Student: One arginine catches my eye on this target: a long, positively charged side chain on a strand, with a leucine before it and a valine after it. The target is a CheW-like domain-containing protein from Cytophagales, and the sequence may be just one domain of it. Here are the two starting sequences.
Target: MRTQMPCLLFSLNKELFGIDVENVLRVINLEKLMKVPKSPDFIAGALSLEGNVIPVVDLGKKIELGATTIDKRTKVIILQVHHEDDSIDVGVLIDEVLDVVTINESKVLPPVLDKMGFNTQTLDGMYKIEEDFYMILNATKVFEKELATLV
Starting binder: SETLEERAKRLLFELKIKLLRRLIGDDDEVEEMSDEFIRINRAFRANDSPEVVSKLIDEVLDVLERVN

Predicted complex (target, then binder):
């Protein structure tokens, strides 16, 4: 059985990523974030979106790829991560949105653990488009610990 | 056949994809439509009564017409 997945492609710290569009609500330009006292190191701050306060995560820190380089082109992907009948909204910092493509999940390859140098437990795998490999993030796995506290 | 709830989910997903693709083109009108998408999506999550869902479908179709 073939499974087609619309996927948002983006870059972060010179690496290529993809994420399931099911988990994406919107992409915005990074503006000044509200400070969040006593938050984990990977929390960059918070923003207001349509009257709701959303935490913003330094994705590079969260997945142990290294801190995100913040500049005028930094984007925020607003993710919706599902938990039972509810969900959490969370922003993640990225460098650049590259494309929206449909990928074939049956062609997602296992990650090359020793080569990557970071926590690949957050990945569904690797996907090749032309000459480039994209690391396919699983939003639930990235925020697994945070989702467990909602039980 | 497709229920009202299933139709709303499908149309919202279609709208999301179209808005994300236009974002790559740096379009000011996309920002306004994305705000509308967020509002409609939240209203749909909050209330699944047939009357509300039917009204939300009309709103989604209106935005889809503008994005196309």
């Amino acid at each position: 059985m073939r499974t087609q997945m619309p996927c948002l492609l983006f870059s972060l710290n010179k690496e290529l990523f993809g994420i399931d569009v099911e988990n994406v609500l919107r992409v915005i330009n990074l503006e000044k974030l509200m400070k969040v006292p006593k938050s984990p190191d990977f929390i960059a701050g918070a923003l207001s979106l349509e009257g709701n306060v959303i935490p913003v995560v330094d994705l590079g820190k969260k997945i142990e790829l290294g801190a995100t380089t913040i500049d005028k082109r930094t984007k925020v992907i607003i993710l919706q991560v599902h938990h039972e009948d509810d969900s959490i909204d969370v922003g993640v910092l990225i460098d650049e949105v590259l494309d929206v493509v449909t990928i074939n999940e049956s062609k997602v390859l296992p990650p090359v653990l020793d080569k990557m140098g970071f926590n690949t437990q957050t990945l569904d795998g690797m996907y090749k488009i032309e000459e480039d490999f994209y690391m396919i993030l699983n939003a639930t796995k990235v925020f697994e610990k945070e989702l467990a506290t909602l039980v | 056949s497709e229920t009202l709830e299933e139709r709303a989910k499908r149309l919202l997903f279609e709208l999301k994809i179209k808005l994300l693709r236009r974002l790559i083109g740096d379009d000011d009108e996309v920002e306004e439509m994305s705000d509308e998408f967020i509002r409609i999506n939240r209203a749909f999550r909050a209330n699944d009564s047939p009357e509300v869902v039917s009204k939300l479908i009309d709103e989604v179709l209106d935005v889809l017409e503008r994005v196309n």
What is the binder, and how does it meet that arginine?

Tutor: It's a minibinder of 68 residues, and two of its helices do the work. The arginine is the target's Arg26. On the binder's second helix, Asp35 forms a salt bridge with it, Glu31 hydrogen-bonds to it through its own backbone, and Ser34 and Ile38 pack against it. Phe37 covers the target's Leu25, while Arg42 and Arg45 reach the target's Asp89. The first helix lies over a greasier patch: Phe13, Ile17 and Leu20 meet target residues such as Pro6, Val21 and Val24, and Lys16 hydrogen-bonds to the target's backbone there. All of this is modelled, not measured: the structures are computed, and so is every verdict on binding, which rests on how a structure prediction model rated the interface.

Student: Start with the first helix. Does Lys16Tyr bring about stronger predicted binding than that of the starting design?

Tutor: No, binding is predicted to weaken, and by a lot, so the starting design remains the current lead. Lys16 hydrogen-bonds to the backbone of the target's Val21, Glu22 and Val24 and packs on the two valines. With Tyr16 the model can't place the binder with any confidence, so there are no new contacts to read. A likely reason is that tyrosine lacks lysine's positive charge.

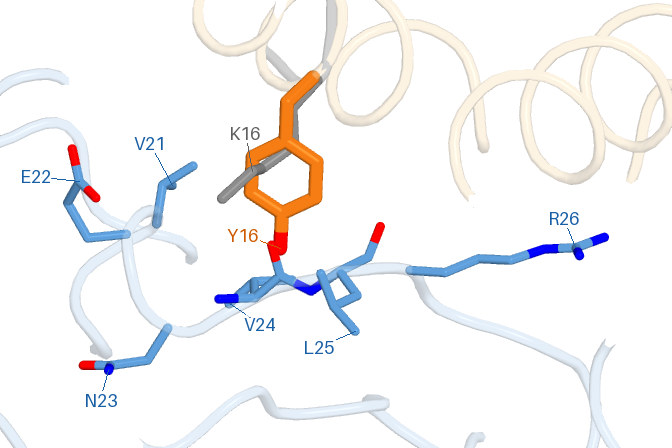
Close-up of Lys16Tyr laid onto the earlier design's pose, with the old side chain in gray, the new one in orange and the target's Val21, Glu22, Asn23, Val24, Leu25 and Arg26 in blue. The close-ups each come from a single predicted structure, whose polar contacts are dashed; the text follows the consensus of the predictions, so the two can differ.

Student: Now two neighbors on the second helix, changed together. Could you give me your verdict on Phe37Trp with Ile38Val: a help, a hindrance, or neither for predicted binding?

Tutor: A help, by the predictions, and a plain one; the pair becomes the current lead. Trp37 packs on the target's Leu25, as Phe37 did. Val38 still packs on the target's Arg26 and Glu50 but gives up Leu25. Elsewhere, Ile17 gains the target's Val100, while a few contacts from Lys16, Ser34 and Asp35 drop out. Perhaps the larger aromatic ring covers Leu25 better, but the two swaps came together, so neither can claim the credit.

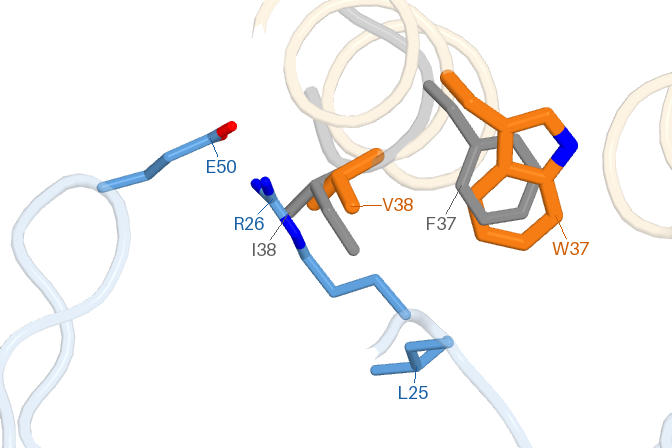
Close-up of Phe37Trp and Ile38Val with the target's Leu25, Arg26 and Glu50.

Student: Next is another double: Lys16Asn with Asp35Lys. In which direction does it push predicted binding?

Tutor: Downward, and far, according to the model. The current lead stays. Before the swaps, Lys16 hydrogen-bonds to the backbone of the target's Val21 and Val24, and Asp35 holds its salt bridge with the target's Arg26. Afterward, neither new residue has a trustworthy position. Lys35 would set a positive charge near the positive Arg26, which probably hurts, and Asn16 is shorter than lysine and uncharged. The step can't say how much each swap costs.

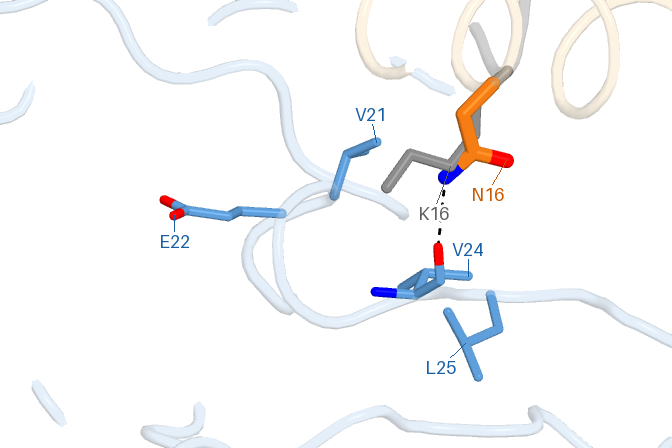
Close-up of Lys16Asn with the target's Val21, Glu22, Val24 and Leu25.

Student: One helical turn further along the first helix sits Leu20. Does Leu20Asn disrupt the binder's predicted association with the target?

Tutor: Yes, association is predicted to be badly disrupted, and the current lead is unchanged. Leu20 packs on the target's Val21 and Val24, a greasy side chain against two greasy ones. With Asn20 the model no longer settles on a reliable pose. The likely trouble is polarity: asparagine's amide has little to gain from a pair of valines.

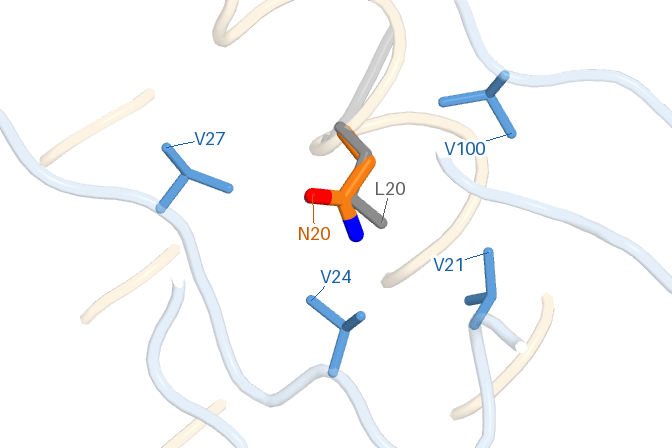
Close-up of Leu20Asn laid onto the earlier design's pose, with the target's Val21, Val24, Val27 and Val100.

Student: Right beside it is Arg21. Does Arg21Lys give stronger predicted binding than the current lead?

Tutor: No; predicted binding matches the current lead, which stays as it is. Arg21 packs on the target's Val100 and hydrogen-bonds to that residue's backbone. Lys21 keeps the packing but loses the hydrogen bond. Since the prediction hardly moves, that bond seems to count for little here. Both side chains are long and positively charged, which may be why they are interchangeable.

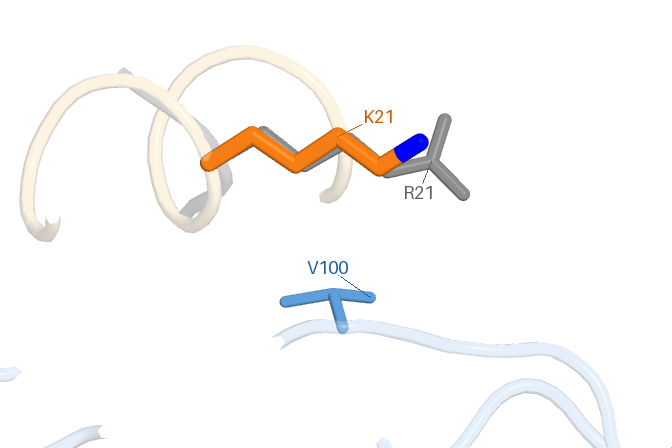
Close-up of Arg21Lys with the target's Val100.

Student: Over to the second helix and Arg42. What's your verdict on Arg42His: a help, a hindrance, or neither?

Tutor: Neither, really, as far as the predictions go, and the current lead holds. In this lead's model, Arg42 makes only glancing contact with the target's Glu50 and Asn52, without the salt bridge to Asp89 seen in the starting design. His42 just grazes Glu50. One loose contact replaces another, so a flat result is no surprise.

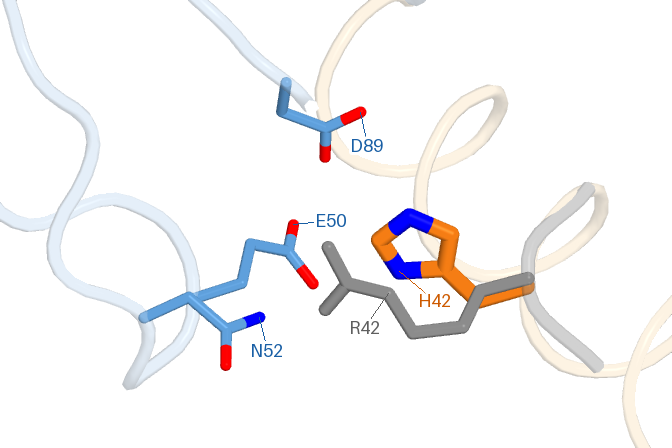
Close-up of Arg42His with the target's Glu50, Asn52 and Asp89.

Student: Back to position 16, this time with a greasy side chain. In which direction does Lys16Leu push predicted binding?

Tutor: Sharply downward in the predictions, so the current lead stands. Lys16 was hydrogen-bonding to the backbone of the target's Val21 and Val24 and packing on Val21. Leu16 can pack, but its side chain can't hydrogen-bond, and the model finds no dependable pose. Tyrosine, asparagine and leucine differ in size and polarity, but all three lack lysine's charge. That is the simplest inference to cover them, though asparagine was tested only alongside Asp35Lys.

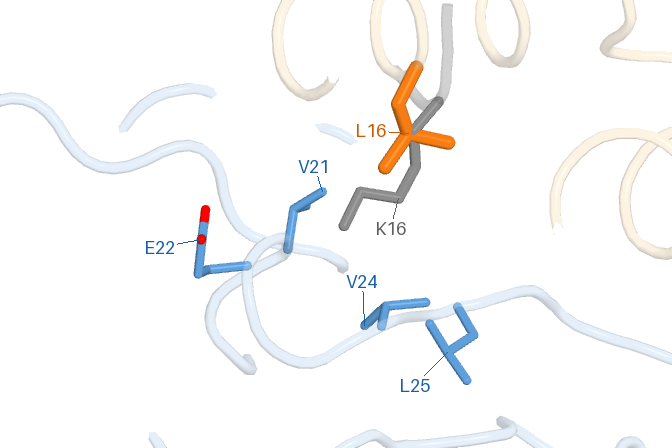
Close-up of Lys16Leu laid onto the earlier design's pose, with the target's Val21, Glu22, Val24 and Leu25.

Student: What about an aromatic at position 21? Does Arg21Phe disrupt the predicted association?

Tutor: Yes, it is predicted to be weaker, plainly though not drastically, and the current lead is kept. Phe21 still packs on the target's Val100, as Arg21 did, but without the hydrogen bond to its backbone. Ile17 also loses Val100. Meanwhile Arg42 regains a salt bridge with the target's Asp89, along with contacts to Leu49 and Asn52, so the contacts alone don't explain the drop. Lysine kept the positive charge and held level; phenylalanine gives it up, which may matter.

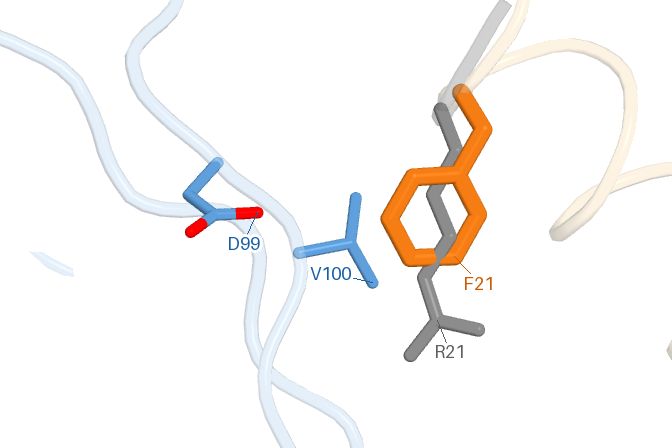
Close-up of Arg21Phe with the target's Asp99 and Val100.

Student: Now an aromatic at position 42. Does Arg42Tyr bring stronger predicted binding than the current lead?

Tutor: Yes, much stronger binding is predicted, and this version becomes the current lead. Where Arg42 only grazed the target, Tyr42 packs on its Leu49, Glu50 and Asn52 and hydrogen-bonds to its Asp89. Around the target's Arg26, Glu31 adds a salt bridge and Ser34 packs again. On the first helix, Ile17 and Arg21 each lose a contact with Val100. Tyrosine pairs a broad ring with a polar hydroxyl, which probably suits a spot where greasy and polar residues mix.

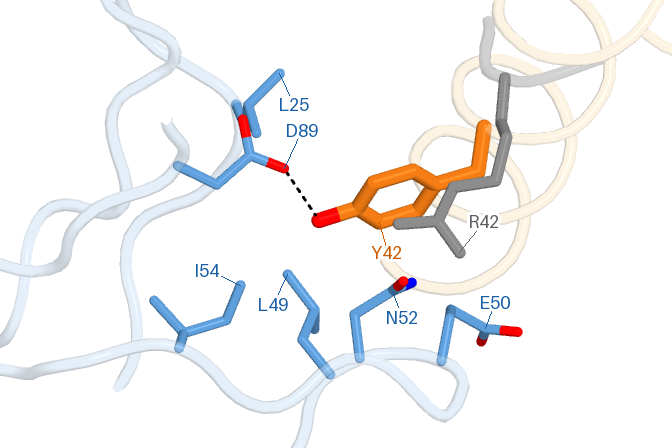
Close-up of Arg42Tyr with the target's Leu25, Leu49, Glu50, Asn52, Ile54 and Asp89.

Student: The surroundings have changed, so let me ask again about Arg21Lys, now on the new lead. A help, a hindrance, or neither?

Tutor: Neither, by the predictions, so the current lead carries on. This time Arg21 only packs on the target's Val100, and Lys21 does the same. Nothing visible is lost or gained, and the positive charge is kept. Two different backgrounds now give the same answer for this swap.

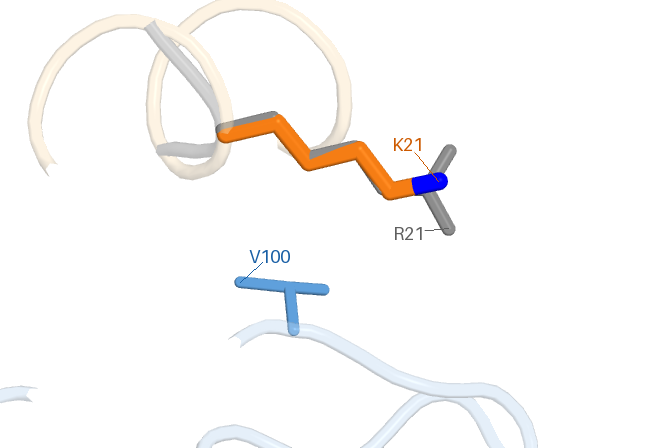
Close-up of Arg21Lys, made on the lead with Tyr42, with the target's Val100.

Student: Val38 sits between the target's Arg26 and Glu50, which carry opposite charges. Which way does Val38Glu push predicted binding?

Tutor: Nowhere; the prediction stays put, and so does the current lead. Glu38 keeps Val38's packing on the target's Arg26, Leu49 and Glu50 and adds a salt bridge with Arg26. It also brings its negative charge close to that of Glu50. Nearby, Glu31's backbone hydrogen bond to Arg26 goes, as do Ser34's packing there and Tyr42's on Leu49. The attraction and the repulsion may roughly cancel.

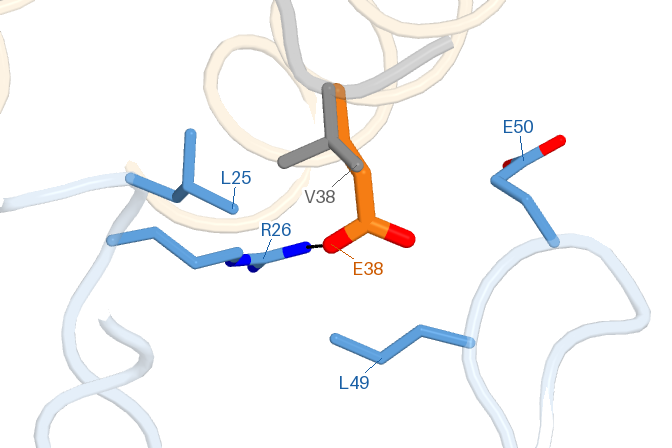
Close-up of Val38Glu with the target's Leu25, Arg26, Leu49 and Glu50.

Student: Asn41 is on the same helix. Does Asn41Val disrupt the predicted association?

Tutor: Yes, the predicted association is plainly weaker, and the current lead is retained. Asn41 has only slight contact with the target's Leu25, and Val41 has the same. The contacts give no explanation, so it's safer to note the result than to build a rule on it.

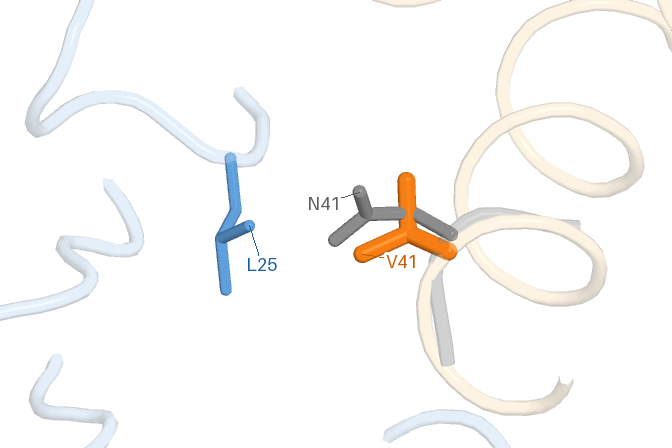
Close-up of Asn41Val with the target's Leu25.

Student: Let's return to the partner of the target's Arg26. Does Asp35Glu give stronger predicted binding than the current lead?

Tutor: No; the two are predicted to bind about equally, and the lead doesn't change. Glu35 keeps the salt bridge with the target's Arg26. Glu31's backbone hydrogen bond to Arg26 disappears, and so does Ile24's contact with the target's Leu98, with no clear cost. Both acids carry the same negative charge, which is probably what counts here.

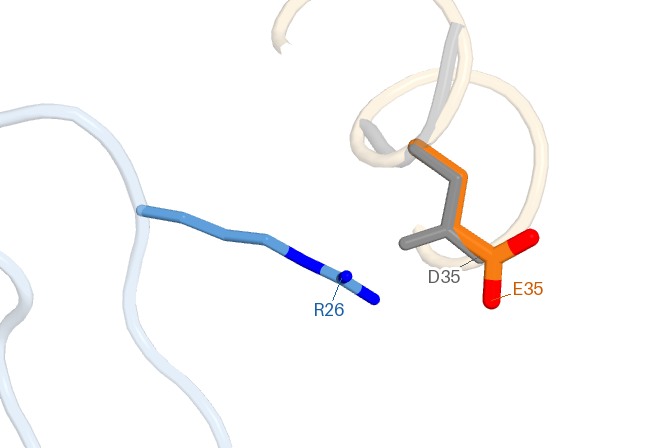
Close-up of Asp35Glu with the target's Arg26.

Student: Another double, on the first helix: Ile17Pro with Leu23Asp. Help, hindrance, or neither?

Tutor: A hindrance, and a severe one in the predictions. The current lead stays. Ile17 packs on the target's Pro6 and Val21, and Leu23 on its Val27. After the swaps, the model has no pose worth trusting. Proline tends to break a helix, and aspartate brings a charge to a greasy contact, so either could do harm. Made together, they can't be told apart.

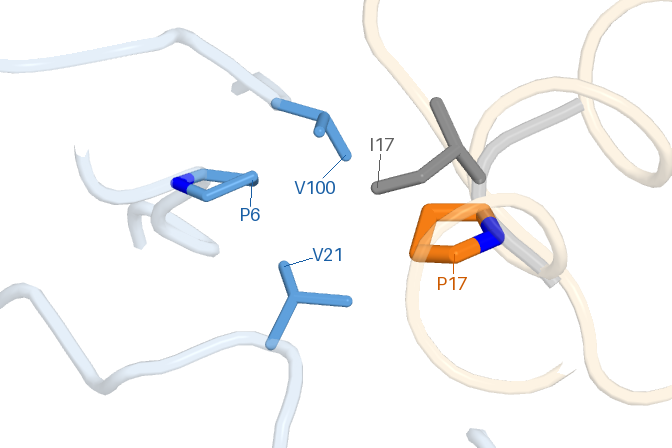
Close-up of Ile17Pro laid onto the earlier design's pose, with the target's Pro6, Val21 and Val100.

Student: Arg45 is near Tyr42 and reaches the same target aspartate. In which direction does Arg45Phe push predicted binding?

Tutor: Steeply downward, the model says, leaving the current lead in place. Arg45 packs on the target's Gln80 and forms a salt bridge with its Asp89. Phe45 holds on to nothing on the target, and the whole pose shifts, taking with it the salt bridge between Glu31 and the target's Arg26. Phenylalanine has no charge to offer Asp89, which is a likely part of the reason.

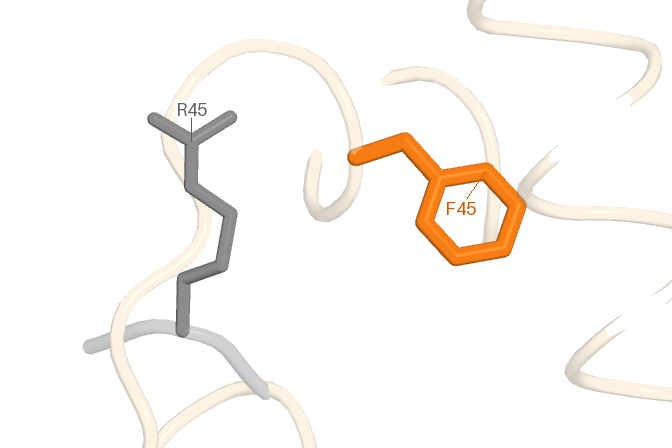
Close-up of Arg45Phe with the old binder laid onto the new pose, where no target residue is close enough to be drawn.

Student: At the far end of the first helix is Ile24. Does Ile24Ala disrupt the predicted association?

Tutor: No, association is predicted to improve plainly, and this version becomes the current lead. That is odd on the face of it: Ile24 packs on the target's Val97, Leu98 and Asp99, while Ala24 has no lasting contact with the target at all. The contacts don't explain the gain. At most, they suggest that isoleucine's bulk wasn't needed here.

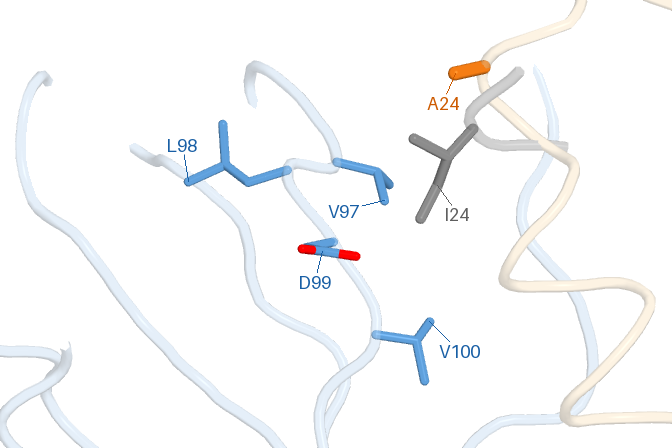
Close-up of Ile24Ala with the target's Val97, Leu98, Asp99 and Val100.

Student: And a charged residue at position 20? Does Leu20Asp bring stronger predicted binding than the current lead?

Tutor: No, predicted binding weakens greatly, and the current lead remains. Leu20 still packs on the target's Val21 and Val24. Asp20, like Asn20 earlier, leaves the model without a believable pose. Both replacements are polar, so the shared inference is that this spot needs a greasy side chain.

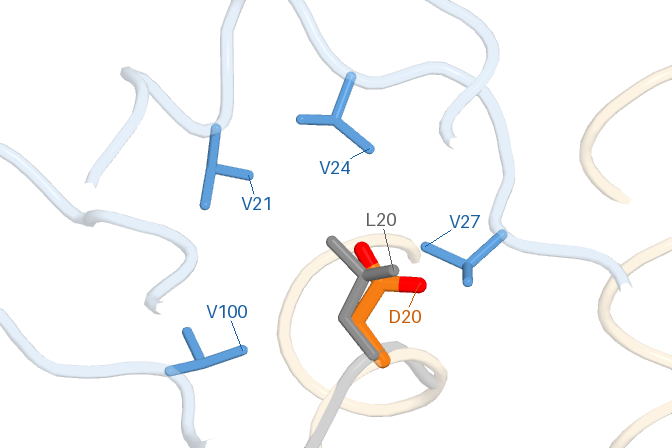
Close-up of Leu20Asp laid onto the earlier design's pose, with the target's Val21, Val24, Val27 and Val100.

Student: Arg39 faces the target's Glu50. What's the verdict on Arg39His: a help, a hindrance, or neither?

Tutor: Neither, according to the predictions; the current lead is untouched. Arg39 packs on Glu50. His39 does too, and adds a hydrogen bond to it. In exchange, Val38 lets go of Glu50 and Tyr42 of the target's Asn52. The small gain and small losses probably offset each other.

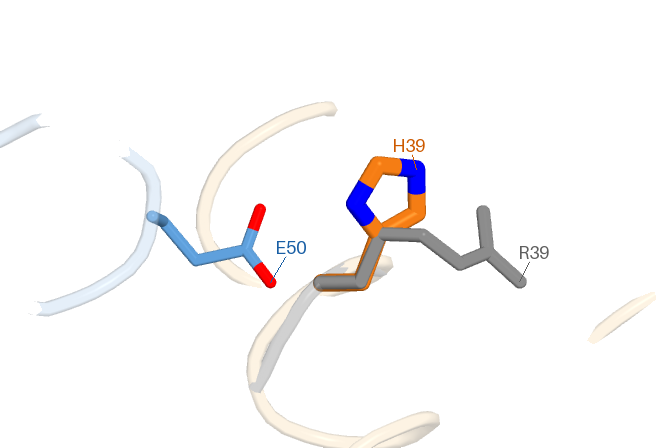
Close-up of Arg39His with the target's Glu50.

Student: Then Phe13, near the start of the first helix. In which direction does Phe13Tyr push predicted binding?

Tutor: Nowhere, as predicted; it holds level, and the current lead is kept. Phe13 packs on the target's Pro6, Val21 and Glu22. Tyr13 keeps the first two and loses Glu22, and Ile17 drops Val21. The aromatic ring is still there, which may be enough to hold the prediction steady.

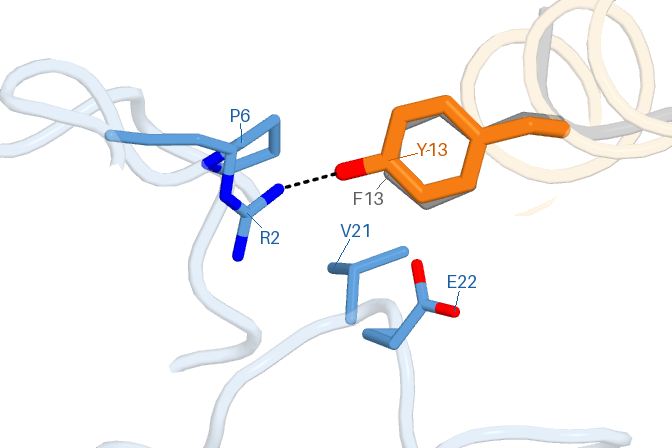
Close-up of Phe13Tyr with the target's Arg2, Pro6, Val21 and Glu22.

Student: Which design comes out on top overall, then?

Tutor: The one carrying Phe37Trp, Ile38Val, Arg42Tyr and Ile24Ala. It is predicted to bind far better than the starting design, and its modelled interface is a confident one. Whether it binds in reality is unknown.
Best design: SETLEERAKRLLFELKIKLLRRLAGDDDEVEEMSDEWVRINYAFRANDSPEVVSKLIDEVLDVLERVN

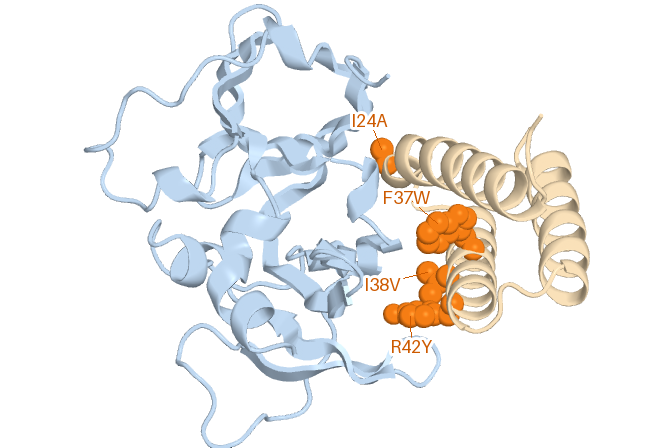
The whole final complex, with the target in pale blue, the binder in pale orange and the side chains that differ from the start as orange spheres.

Student: So what does this target want from a binder?

Tutor: The predictions favor a greasy face on the first helix with one lysine in it. Leucine at position 20 suits the target's Val21 and Val24, and both polar replacements fail badly. Lysine at 16 reaches the backbone beside them, and nothing tried there replaces it, though asparagine came with a second swap. An aromatic belongs at 13, where phenylalanine and tyrosine do equally well. Position 21 accepts arginine or lysine, but phenylalanine is worse. Ile17 and Leu23 are best kept greasy, with the caution that they were only tested together.

Student: And the second helix?

Tutor: It should answer the target's charges. An acid at 35, aspartate or glutamate, pairs with Arg26; lysine there looks unwise, though it was tried only alongside a change at 16. Arginine at 45 pairs with Asp89, and phenylalanine is a poor substitute. Tyrosine at 42 is the clearest single gain, packing beside Glu50 and bonding to Asp89, where arginine and histidine do less. Tryptophan at 37 and valine at 38 are favored as a pair, and glutamate at 38 is tolerated. Position 39 takes arginine or histidine.

Student: What should I avoid, and what should I hold loosely?

Tutor: Avoid polar side chains against the valines, and avoid losing the charges that meet Arg26 and Asp89. Hold two results loosely: alanine at 24 is predicted to help and valine at 41 to hurt, yet the contacts explain neither. And don't simply count contacts, because the step at 24 loses several and is still predicted to bind better.